Antibody Fv variants against a ribosome hibernation promoting factor

The target was the ribosome hibernation promoting factor of an unclassified member of candidate division Zixibacteria.

Target sequence, possibly a single domain: MQTRITARHYQLNNGIKEFAEERISSLSKFFENIIDVHIILDQERHNQIAELAVKVYGTHLRSKAKSSDMRASIDQAVEKMEQQLKKYKTRLKQKDPEKITRSKTFQMGSLEQPGSF

Starting Fv, with heavy chain (HC) and light chain (LC) each numbered sequentially: VH: DVQLQESGPSLVKPSQTLSLTCSVTGDSKKIKQSSWIRKFPGNRLEYMGYVDSDGYTSYNPSLKSRISITRDTSKNQYYLDLNSVTTEDTATYYCANRFIRYWGQGTLVTVSA VL: DIVLTQSPATLSVTPGNSVSLSCRASQSVSARLHWYQQKSHESPRLLIKAANTLMSGIPSRFSGSGSGTDFTLSINSVETEDFGMYFCQQSRGSLYTFGGGTKLEIK

The predicted pose of the binder on its target:
């Protein structure tokens, strides 16, 4: 699992970097084969914004959170991503012969797709 | 291996400030952030707060008006100050790393007149 | 604050029997729930991190399970060295909290 941190309009310091890396490390508990994790930290007036983009086999997942505190925003974005990874893993395990036609639906827009944040 | 050790007074009078030092020895690079935890009589544990590698602090709201956690990176030491103590602050005080993997041995502090 | 409720408060067991200790959170902590053992006159020892990750040097008779709000520490075939206090601790929120503990004692 490769991890990248990008700061936009936000001054990244070691404390925030260490916090984000520790919180992101928990994602492997929810999905074993995470390819890439990108966290984007941004600021817009009073909003501290954390966005996660997670690449797994078969899809990309995104989560975003904002609050007045960057550590809280990171926690919330990670929590949302954990929930999405759980849902995606569950759908992968629910294979059924009657769902061969649904394989196209699974690829095109299940509830576990990034757009359903 | 890393070792944490608490030091300071074992007896403090009410209304005074409790001041403790956490000294980190051995593989001190493993400790970049420090936490304080206390254990009351009756085995209740309370997380008091932490200081990160940049000096950012986060405190238990119940203590926020009375607590200060600081560090001296040149000495590998972390400090707890708890102001205006009462007998209800009698506890065993532990320092630990930020994620509570490595613990000090603990020091009993009694607050009594 | 995230409140952790441990049950039972005291658990009496004959060595060789298996036990389960419960920790319930007032709101989801995801998998960020940790288990500690504290024997008399010792510092707490981390047994299990992140719900189910056994720490190095901890006997395999210890195991953890659960996520969200309901967590269990299991000890298969309790040994005499296992008696003491067990605490759960959550690291989901900005304020870490501990459960009230379960005392494991000889029956």
């Amino acid at each position: 699992m490769q991890t990248r941190i990008t700061a936009r309009h936000y001054q990244l310091n070691n404390g925030i970097k260490e916090f984000a890396e520790e919180r992101i490390s928990s994602l492997s508990k929810f999905f074993e084969n995470i390819i890439d994790v990108h966290i984007i930290l941004d600021q817009e007036r009073h909003n501290q914004i954390a966005e996660l983009a997670v690449k797994v086999y078969g899809t990309h997942l995104r989560s975003k959170a904002k609050s007045s505190d960057m550590r809280a925003s990171i926690d919330q974005a990670v929590e949302k991503m954990e929930q999405q990874l759980k849902k995606y893993k569950t759908r992968l395990k629910q294979k059924d012969p009657e769902k061969i036609t649904r394989s196209k639906t699974f690829q095109m827009g299940s509830l576990e797709q990034p757009g359903s944040f | 291996d890393v070792q944490l050790q608490e030091s300071g007074p074992s007896l403090v009078k009410p209304s005074q400030t409790l001041s403790l030092t956490c000294s980190v020895t051995g593989d001190s690079k493993k400790i970049k952030q420090s936490s304080w935890i206390r254990k009351f009589p009756g085995n209740r544990l309370e997380y008091m707060g932490y200081v990160d590698s940049d000096g950012y602090t986060s405190y238990n709201p119940s203590l926020k008006s009375r607590i200060s956690i600081t560090r001296d990176t040149s000495k590998n030491q972390y400090y707890l100050d708890l102001n205006s103590v009462t007998t209800e602050d009698t506890a065993t005080y532990y320092c630990a790393n930020r994620f509570i993997r490595y613990w000090g041995q603990g020091t009993l502090v009694t607050v009594s007149a | 604050d995230i409140v952790l409720t441990q049950s039972p408060a005291t658990l009496s067991v004959t060595p060789g029997n298996s036990v389960s200790l419960s920790c319930r959170a007032s709101q989801s902590v995801s998998a960020r729930l940790h288990w500690y053992q504290q024997k008399s006159h010792e510092s707490p020892r981390l047994l299990i991190k992140a719900a189910n990750t056994l720490m190095s040097g901890i006997p395999s008779r210890f195991s953890g399970s659960g996520s969200g709000t309901d967590f269990t520490l299991s000890i298969n075939s309790v040994e005499t060295e296992d008696f003491g206090m067990y605490f759960c601790q959550q690291s989901r929120g900005s304020l870490y909290t501990f459960g009230g503990g379960t005392k494991l004692e000889i029956k």

All structures and binding outcomes described here were predicted by computation, and none came from an assay.

Candidate 1. LC R32Q with LC T53H likely disfavored complex formation relative to the starting design. LC R32, in CDR-L1, had formed a salt bridge with target E22 and hydrogen bonds to target S26 and the R23 backbone, despite lying against the like-charged R23. LC T53, in CDR-L2, had hydrogen-bonded to target K29. Glutamine cannot form a salt bridge, and histidine may have fitted poorly in place of the small threonine. The candidate could not be placed reliably on the target, and neither mutation could be blamed separately.

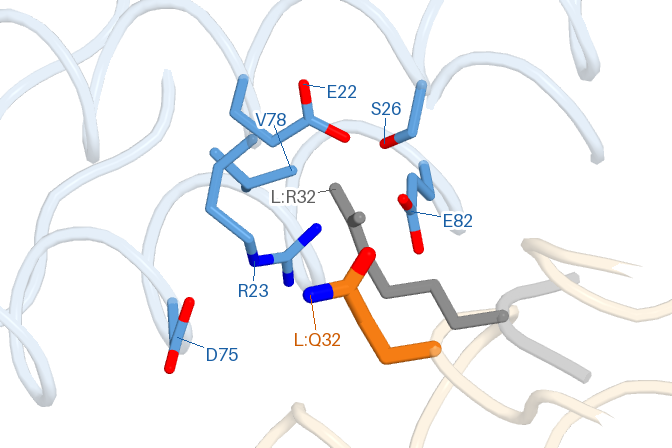
LC R32Q is shown near target E22, R23 and S26, with the old side chain in gray, the new one in orange and target residues in blue. Throughout, dashed lines are the polar contacts of just the one model drawn; the discussion ignores those that don't recur across predictions.

Candidate 2. Should HC Y56I be adopted, the prediction was that the target would be held more weakly. The CDR-H2 tyrosine had rested against target R71. An aromatic ring offers arginine a broad, flat surface that branched isoleucine lacks, which may explain the decline, although the new binding geometry was uncertain.

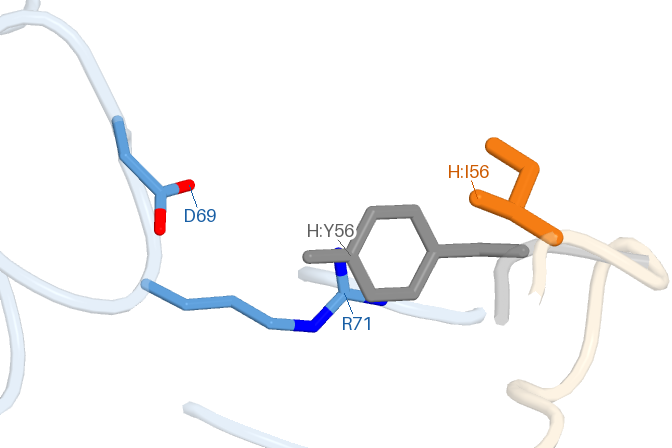
HC Y56I is shown with target D69 and R71.

Candidate 3. With HC S53A, the modelled hold of the binder on the target loosened. This CDR-H2 serine had only grazed target N14, G15 and E18, at the start of a helix. Its hydroxyl may have suited that polar patch, but such faint contacts did not explain the result, and no dependable model of the new complex emerged.

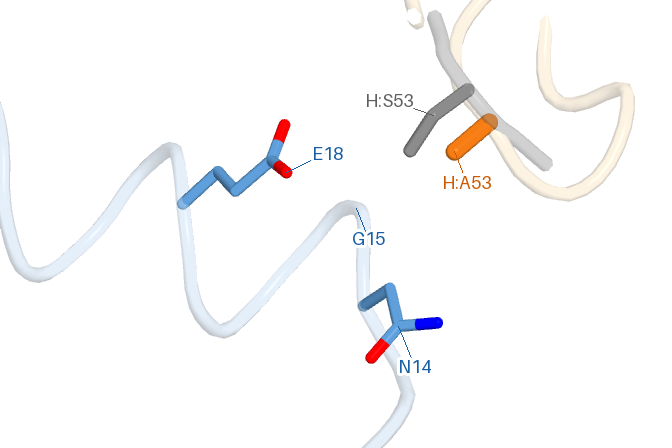
HC S53A is shown beside target N14, G15 and E18.

Candidate 4. Applied to the starting design, HC S53A, LC N52D and LC R92K were together predicted to disfavor binding. LC N52 had hydrogen-bonded to target K29, while LC R92, in CDR-L3, had formed salt bridges with target E79 and E82. Lysine keeps the charge but lacks the wide guanidinium group that can span neighboring carboxylates. The binding mode was unresolved, and because HC S53A was already unfavorable alone, little could be inferred about the LC mutations. The starting design remained the best design so far.

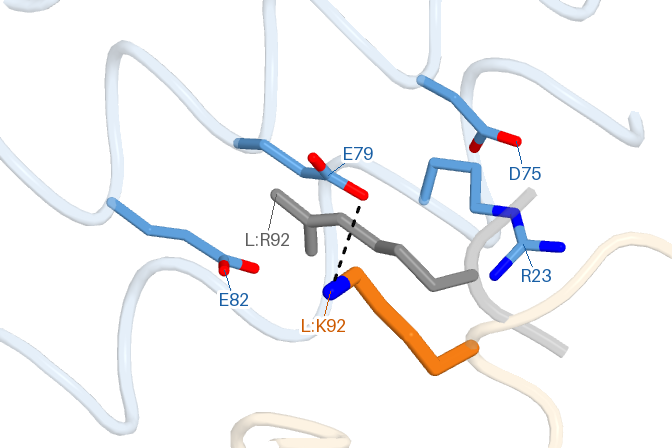
LC R92K is shown with target D75, E79 and E82.

Candidate 5. LC R32S was assessed alone, and the binder was predicted to underperform the best design so far. Serine is uncharged and probably too short to reproduce the arginine's contacts with target E22, R23 and S26. No reliable placement was found. The result suggested that this arginine contributed more than its proximity to target R23 cost.

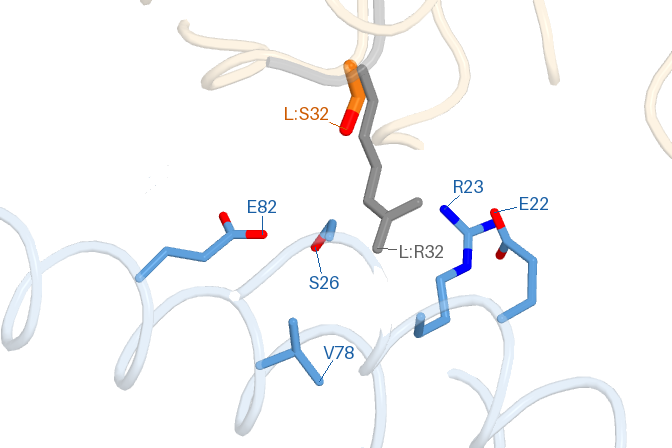
LC R32S, laid onto the earlier design's pose, is shown with target E22, R23 and S26.

Candidate 6. The HC F99N, LC N52D and LC S94T mutations boosted predicted affinity for the target. HC F99, in CDR-H3, had leaned on target E22, whereas the asparagine made no lasting contact. LC D52 turned the hydrogen bond with target K29 into a salt bridge. LC T94, with its extra methyl group, lay against target R71, where serine had made no consistent contact. Elsewhere, HC R98 gained a salt bridge with target E22, and LC R32 now paired with target D75 and E82, while the hydrogen bonds from LC R32 to target S26 and from LC T53 to target K29 were lost. Better charge pairing plausibly contributed, but no mutation was isolated. All three were carried forward.

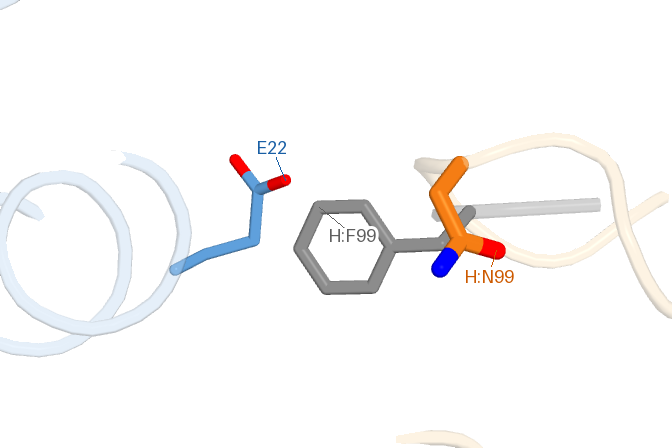
HC F99N is shown beside target E22.

Candidate 7. HC R98Y, LC R32K and LC D52N together likely disfavored complex formation by a wide margin relative to candidate 6. HC R98 had contacted target F19 and paired with E22, LC R32 with target D75 and E82, and LC D52 with target K29. The mutations neutralized two of these charged side chains and shortened the third. Weaker charge pairing was a reasonable explanation, but the complex was too uncertain to confirm it.

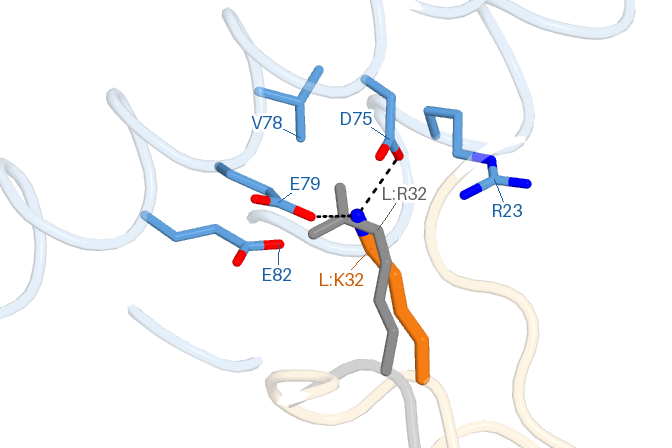
LC R32K is shown with target R23, D75 and E82.

Candidate 8. Should HC D52E and LC R32S be adopted, the target was expected to be held much more weakly. HC D52, in CDR-H2, had formed a salt bridge with target R71, and the extra methylene of glutamate may have misplaced the carboxylate. Serine at LC 32 gave up the charge that had paired with target D75 and E82. No trustworthy pose resulted. Since LC R32S had been unfavorable before, the cost of HC D52E remained unknown.

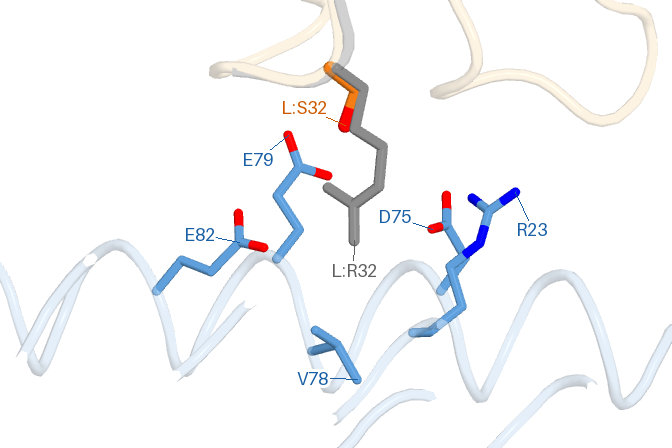
LC R32S, laid onto the earlier design's pose, is shown with target R23, D75 and E82.

Candidate 9. With HC Y50F, HC R98L and LC G93V, the computed hold on the target loosened sharply. HC Y50 had only brushed target F19 and R71, HC R98 had paired with target E22, and the backbone of LC G93, in CDR-L3, had hydrogen-bonded to target R23 and D75. The mutations removed a hydroxyl and a charge and put a branched side chain beside those backbone bonds. Without a credible model of the complex, their effects could not be separated.

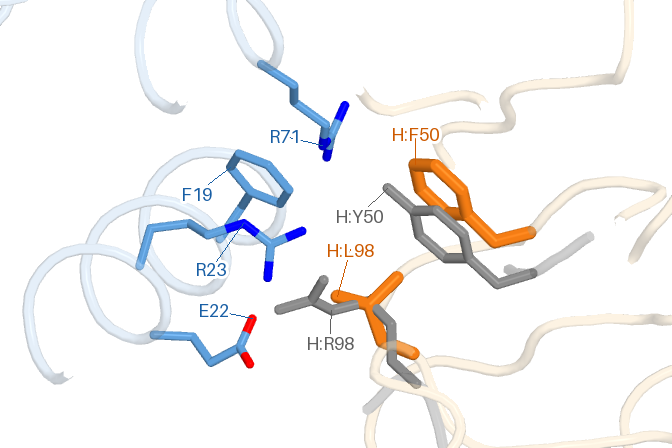
HC R98L and HC Y50F are shown with target F19, E22, R23 and R71.

Candidate 10. Applied to the best design so far, HC D54R and LC Y96F were predicted to disfavor binding strongly. HC D54, in CDR-H2, had hydrogen-bonded to the backbone of target N14 and G15. Aspartate suits the exposed amide groups at the start of a helix, whereas arginine cannot accept hydrogen bonds from them. Phenylalanine lacks the hydroxyl with which LC Y96, in CDR-L3, could hydrogen-bond to target R23. Either loss may have mattered, and the binder's position was left undetermined.

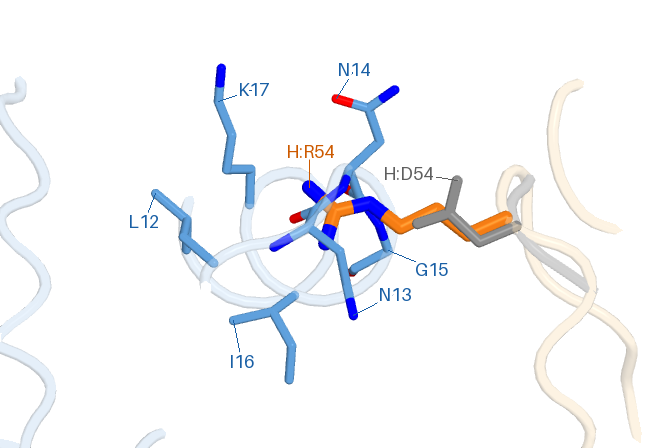
HC D54R, laid onto the earlier design's pose, is shown with target N13, N14 and G15.

Candidate 11. HC D52R, HC S53E and HC D54N were assessed together, and the binder was predicted to fall far short of the best design so far. HC D52 had paired with target R71, HC S53 had by now hydrogen-bonded to target E18, and HC D54 had bound the backbone of target N14 and G15. In that arrangement, arginine would face arginine, glutamate would face glutamate, and the helix start would lose a negative charge. Repulsion was thus a plausible cause, although no convincing pose was obtained.

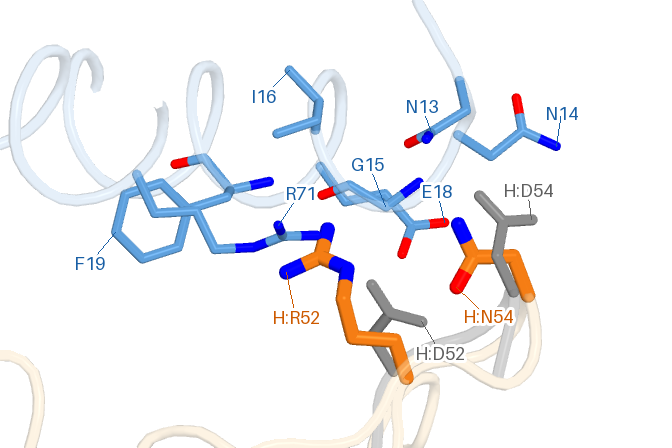
HC D52R and HC D54N, laid onto the earlier design's pose, are shown with target N14, G15 and R71.

Candidate 12. The LC G93A mutation severely compromised predicted affinity. The glycine had bound target R23 and D75 through its backbone, which alanine could in principle also do. The added methyl group may have disturbed the loop without offering much contact in return, but the candidate could not be positioned with confidence, and the contacts did not account for so large a decline.

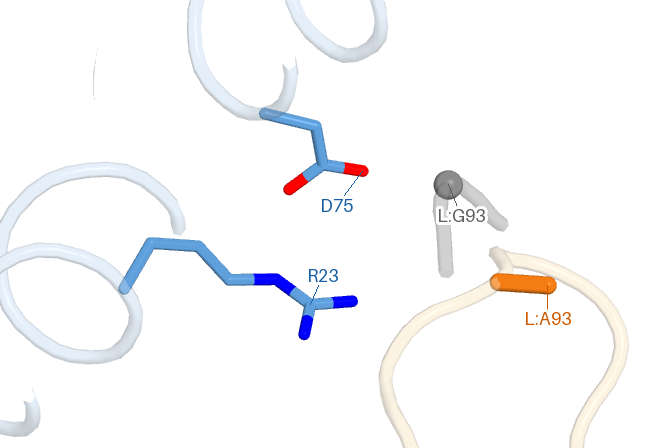
LC G93A is shown with target R23 and D75.

Candidate 13. HC R98L with LC Y96H likely disfavored complex formation strongly. Leucine could not keep the salt bridge with target E22, and histidine, being shorter than tyrosine, may not have reached target R23. The binding geometry was again unclear. Both mutated positions had been changed only alongside others, so neither could be singled out. Candidate 6 remained the best design so far.

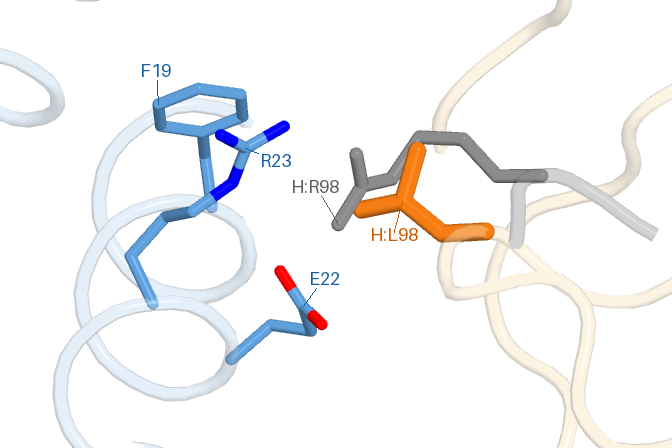
HC R98L is shown with target F19, E22 and R23.

Candidate 14. Should LC S91Y be adopted, the target was predicted to be held more tightly. This CDR-L3 position hydrogen-bonded to target R23 through its backbone both before and after the mutation, so the target contacts did not explain the gain. The larger ring may have steadied the loop. LC Y91 was carried forward.

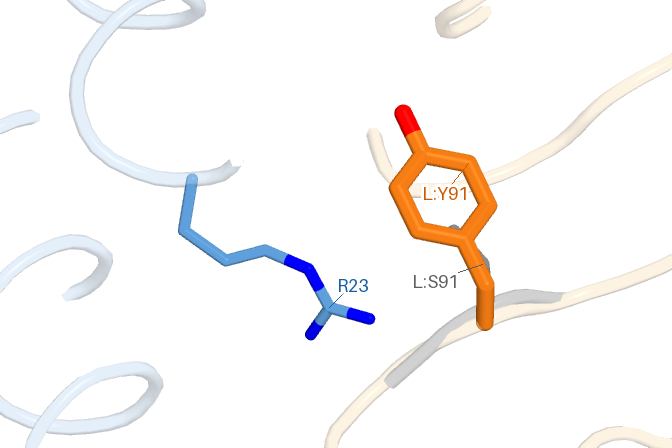
LC S91Y is shown beside target R23.

Candidate 15. With HC R98N and LC G93L, the modelled hold on the target tightened greatly relative to candidate 14. LC L93 kept the backbone hydrogen bonds to target R23 and D75, and its side chain settled against the helical surface formed by target A72, D75 and Q76. Leucine may reach a surface that the shorter alanine and valine could not use. HC N98 made no persistent contact, giving up the salt bridge with target E22 but also removing a positive charge near target R23. Since tyrosine and leucine at HC 98 had removed that charge in unfavorable candidates, such relief alone did not ensure a gain. Elsewhere, HC Y56 gained a hydrogen bond to target D69, HC D54 met target G15, and HC K32 came against target E18 as HC Q33 lost its hydrogen bond there. Both mutations were carried forward, with the credit undivided.

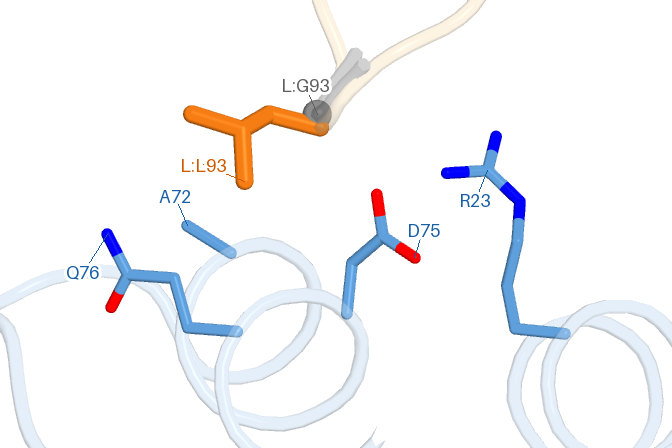
LC G93L is shown with target R23, A72, D75 and Q76.

Candidate 16. Applied to candidate 15, LC A31M, LC L93G and LC T94S were predicted to disfavor binding markedly. LC M31, in CDR-L1, made fuller contact with target K29 and F30 than alanine had. However, LC G93 kept only the backbone bonds, and LC S94 traded the threonine's contacts with target F19 and R71 for a hydrogen bond to target D69. HC S53 also lost its hydrogen bond to target E18. The decline was consistent with a need for close side-chain fit at LC 93 and 94, though neither reversion was tested alone.

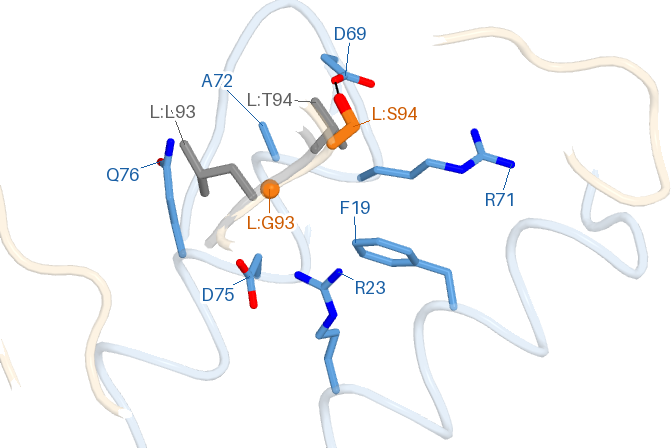
LC L93G and LC T94S are shown with target F19, D69, R71, A72, D75 and Q76.

Candidate 17. HC Y56R, LC D52G and LC Y96E were assessed together, and the binder was predicted to underperform the best design so far by a large margin. It adopted a different pose. HC R56 lay against target Q11 and N13, where tyrosine had engaged target D69 and R71. LC G52 lost the salt bridge with target K29, and LC E96 paired with target R71 instead of hydrogen-bonding to R23. The new salt bridge apparently did not compensate for the anchors given up.

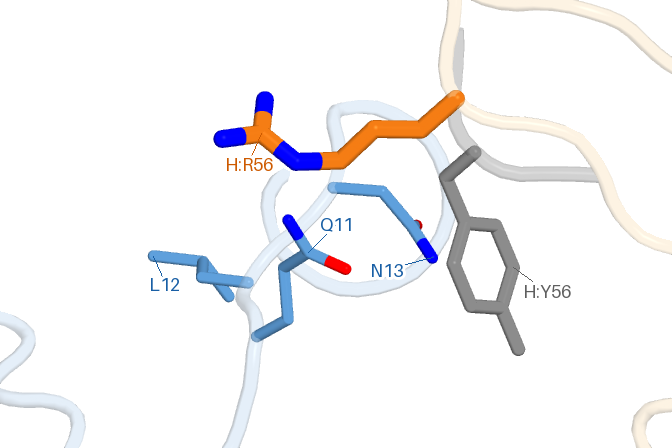
HC Y56R is shown with target Q11, L12 and N13, with the old binder laid onto the new pose.

Candidate 15 was the best design overall. It carried HC R98N and F99N and LC N52D, S91Y, G93L and S94T, had a confidently modelled interface, and was predicted to bind far better than the starting design.

Final sequence: VH: DVQLQESGPSLVKPSQTLSLTCSVTGDSKKIKQSSWIRKFPGNRLEYMGYVDSDGYTSYNPSLKSRISITRDTSKNQYYLDLNSVTTEDTATYYCANNNIRYWGQGTLVTVSA VL: DIVLTQSPATLSVTPGNSVSLSCRASQSVSARLHWYQQKSHESPRLLIKAADTLMSGIPSRFSGSGSGTDFTLSINSVETEDFGMYFCQQYRLTLYTFGGGTKLEIK

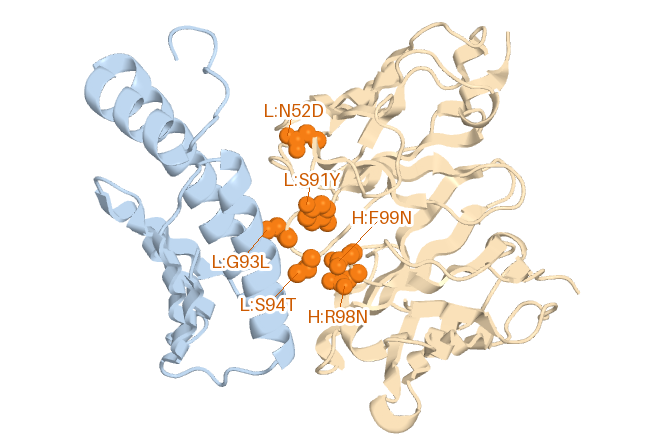
The whole final complex is shown with the target in pale blue, the binder in pale orange and side chains that differ from the start as orange spheres.

The predictions favored a binder that engaged the target's helical face through CDR-H2 and the LC loops. In CDR-H2, they favored aspartate at HC 52 for target R71, serine at HC 53 for target E18, aspartate at HC 54 for the backbone at the helix start, and tyrosine at HC 56 for target D69 and R71. On the LC, they favored arginines at 32 and 92 facing the acidic target residues D75, E79 and E82, and aspartate at 52 opposite target K29. CDR-L3 did best with tyrosines at LC 91 and 96 around target R23, leucine at LC 93 against target A72, D75 and Q76, and threonine at LC 94 against target F19 and R71. HC 98 and 99 could be asparagines without steady target contact. Many of these preferences rested on combined mutations. The clearest changes to avoid were HC S53A, HC Y56I, LC R32S and LC G93A, each unfavorable alone, and the predictions also argued against reversing charges in CDR-H2 or stripping the side-chain contacts from CDR-L3.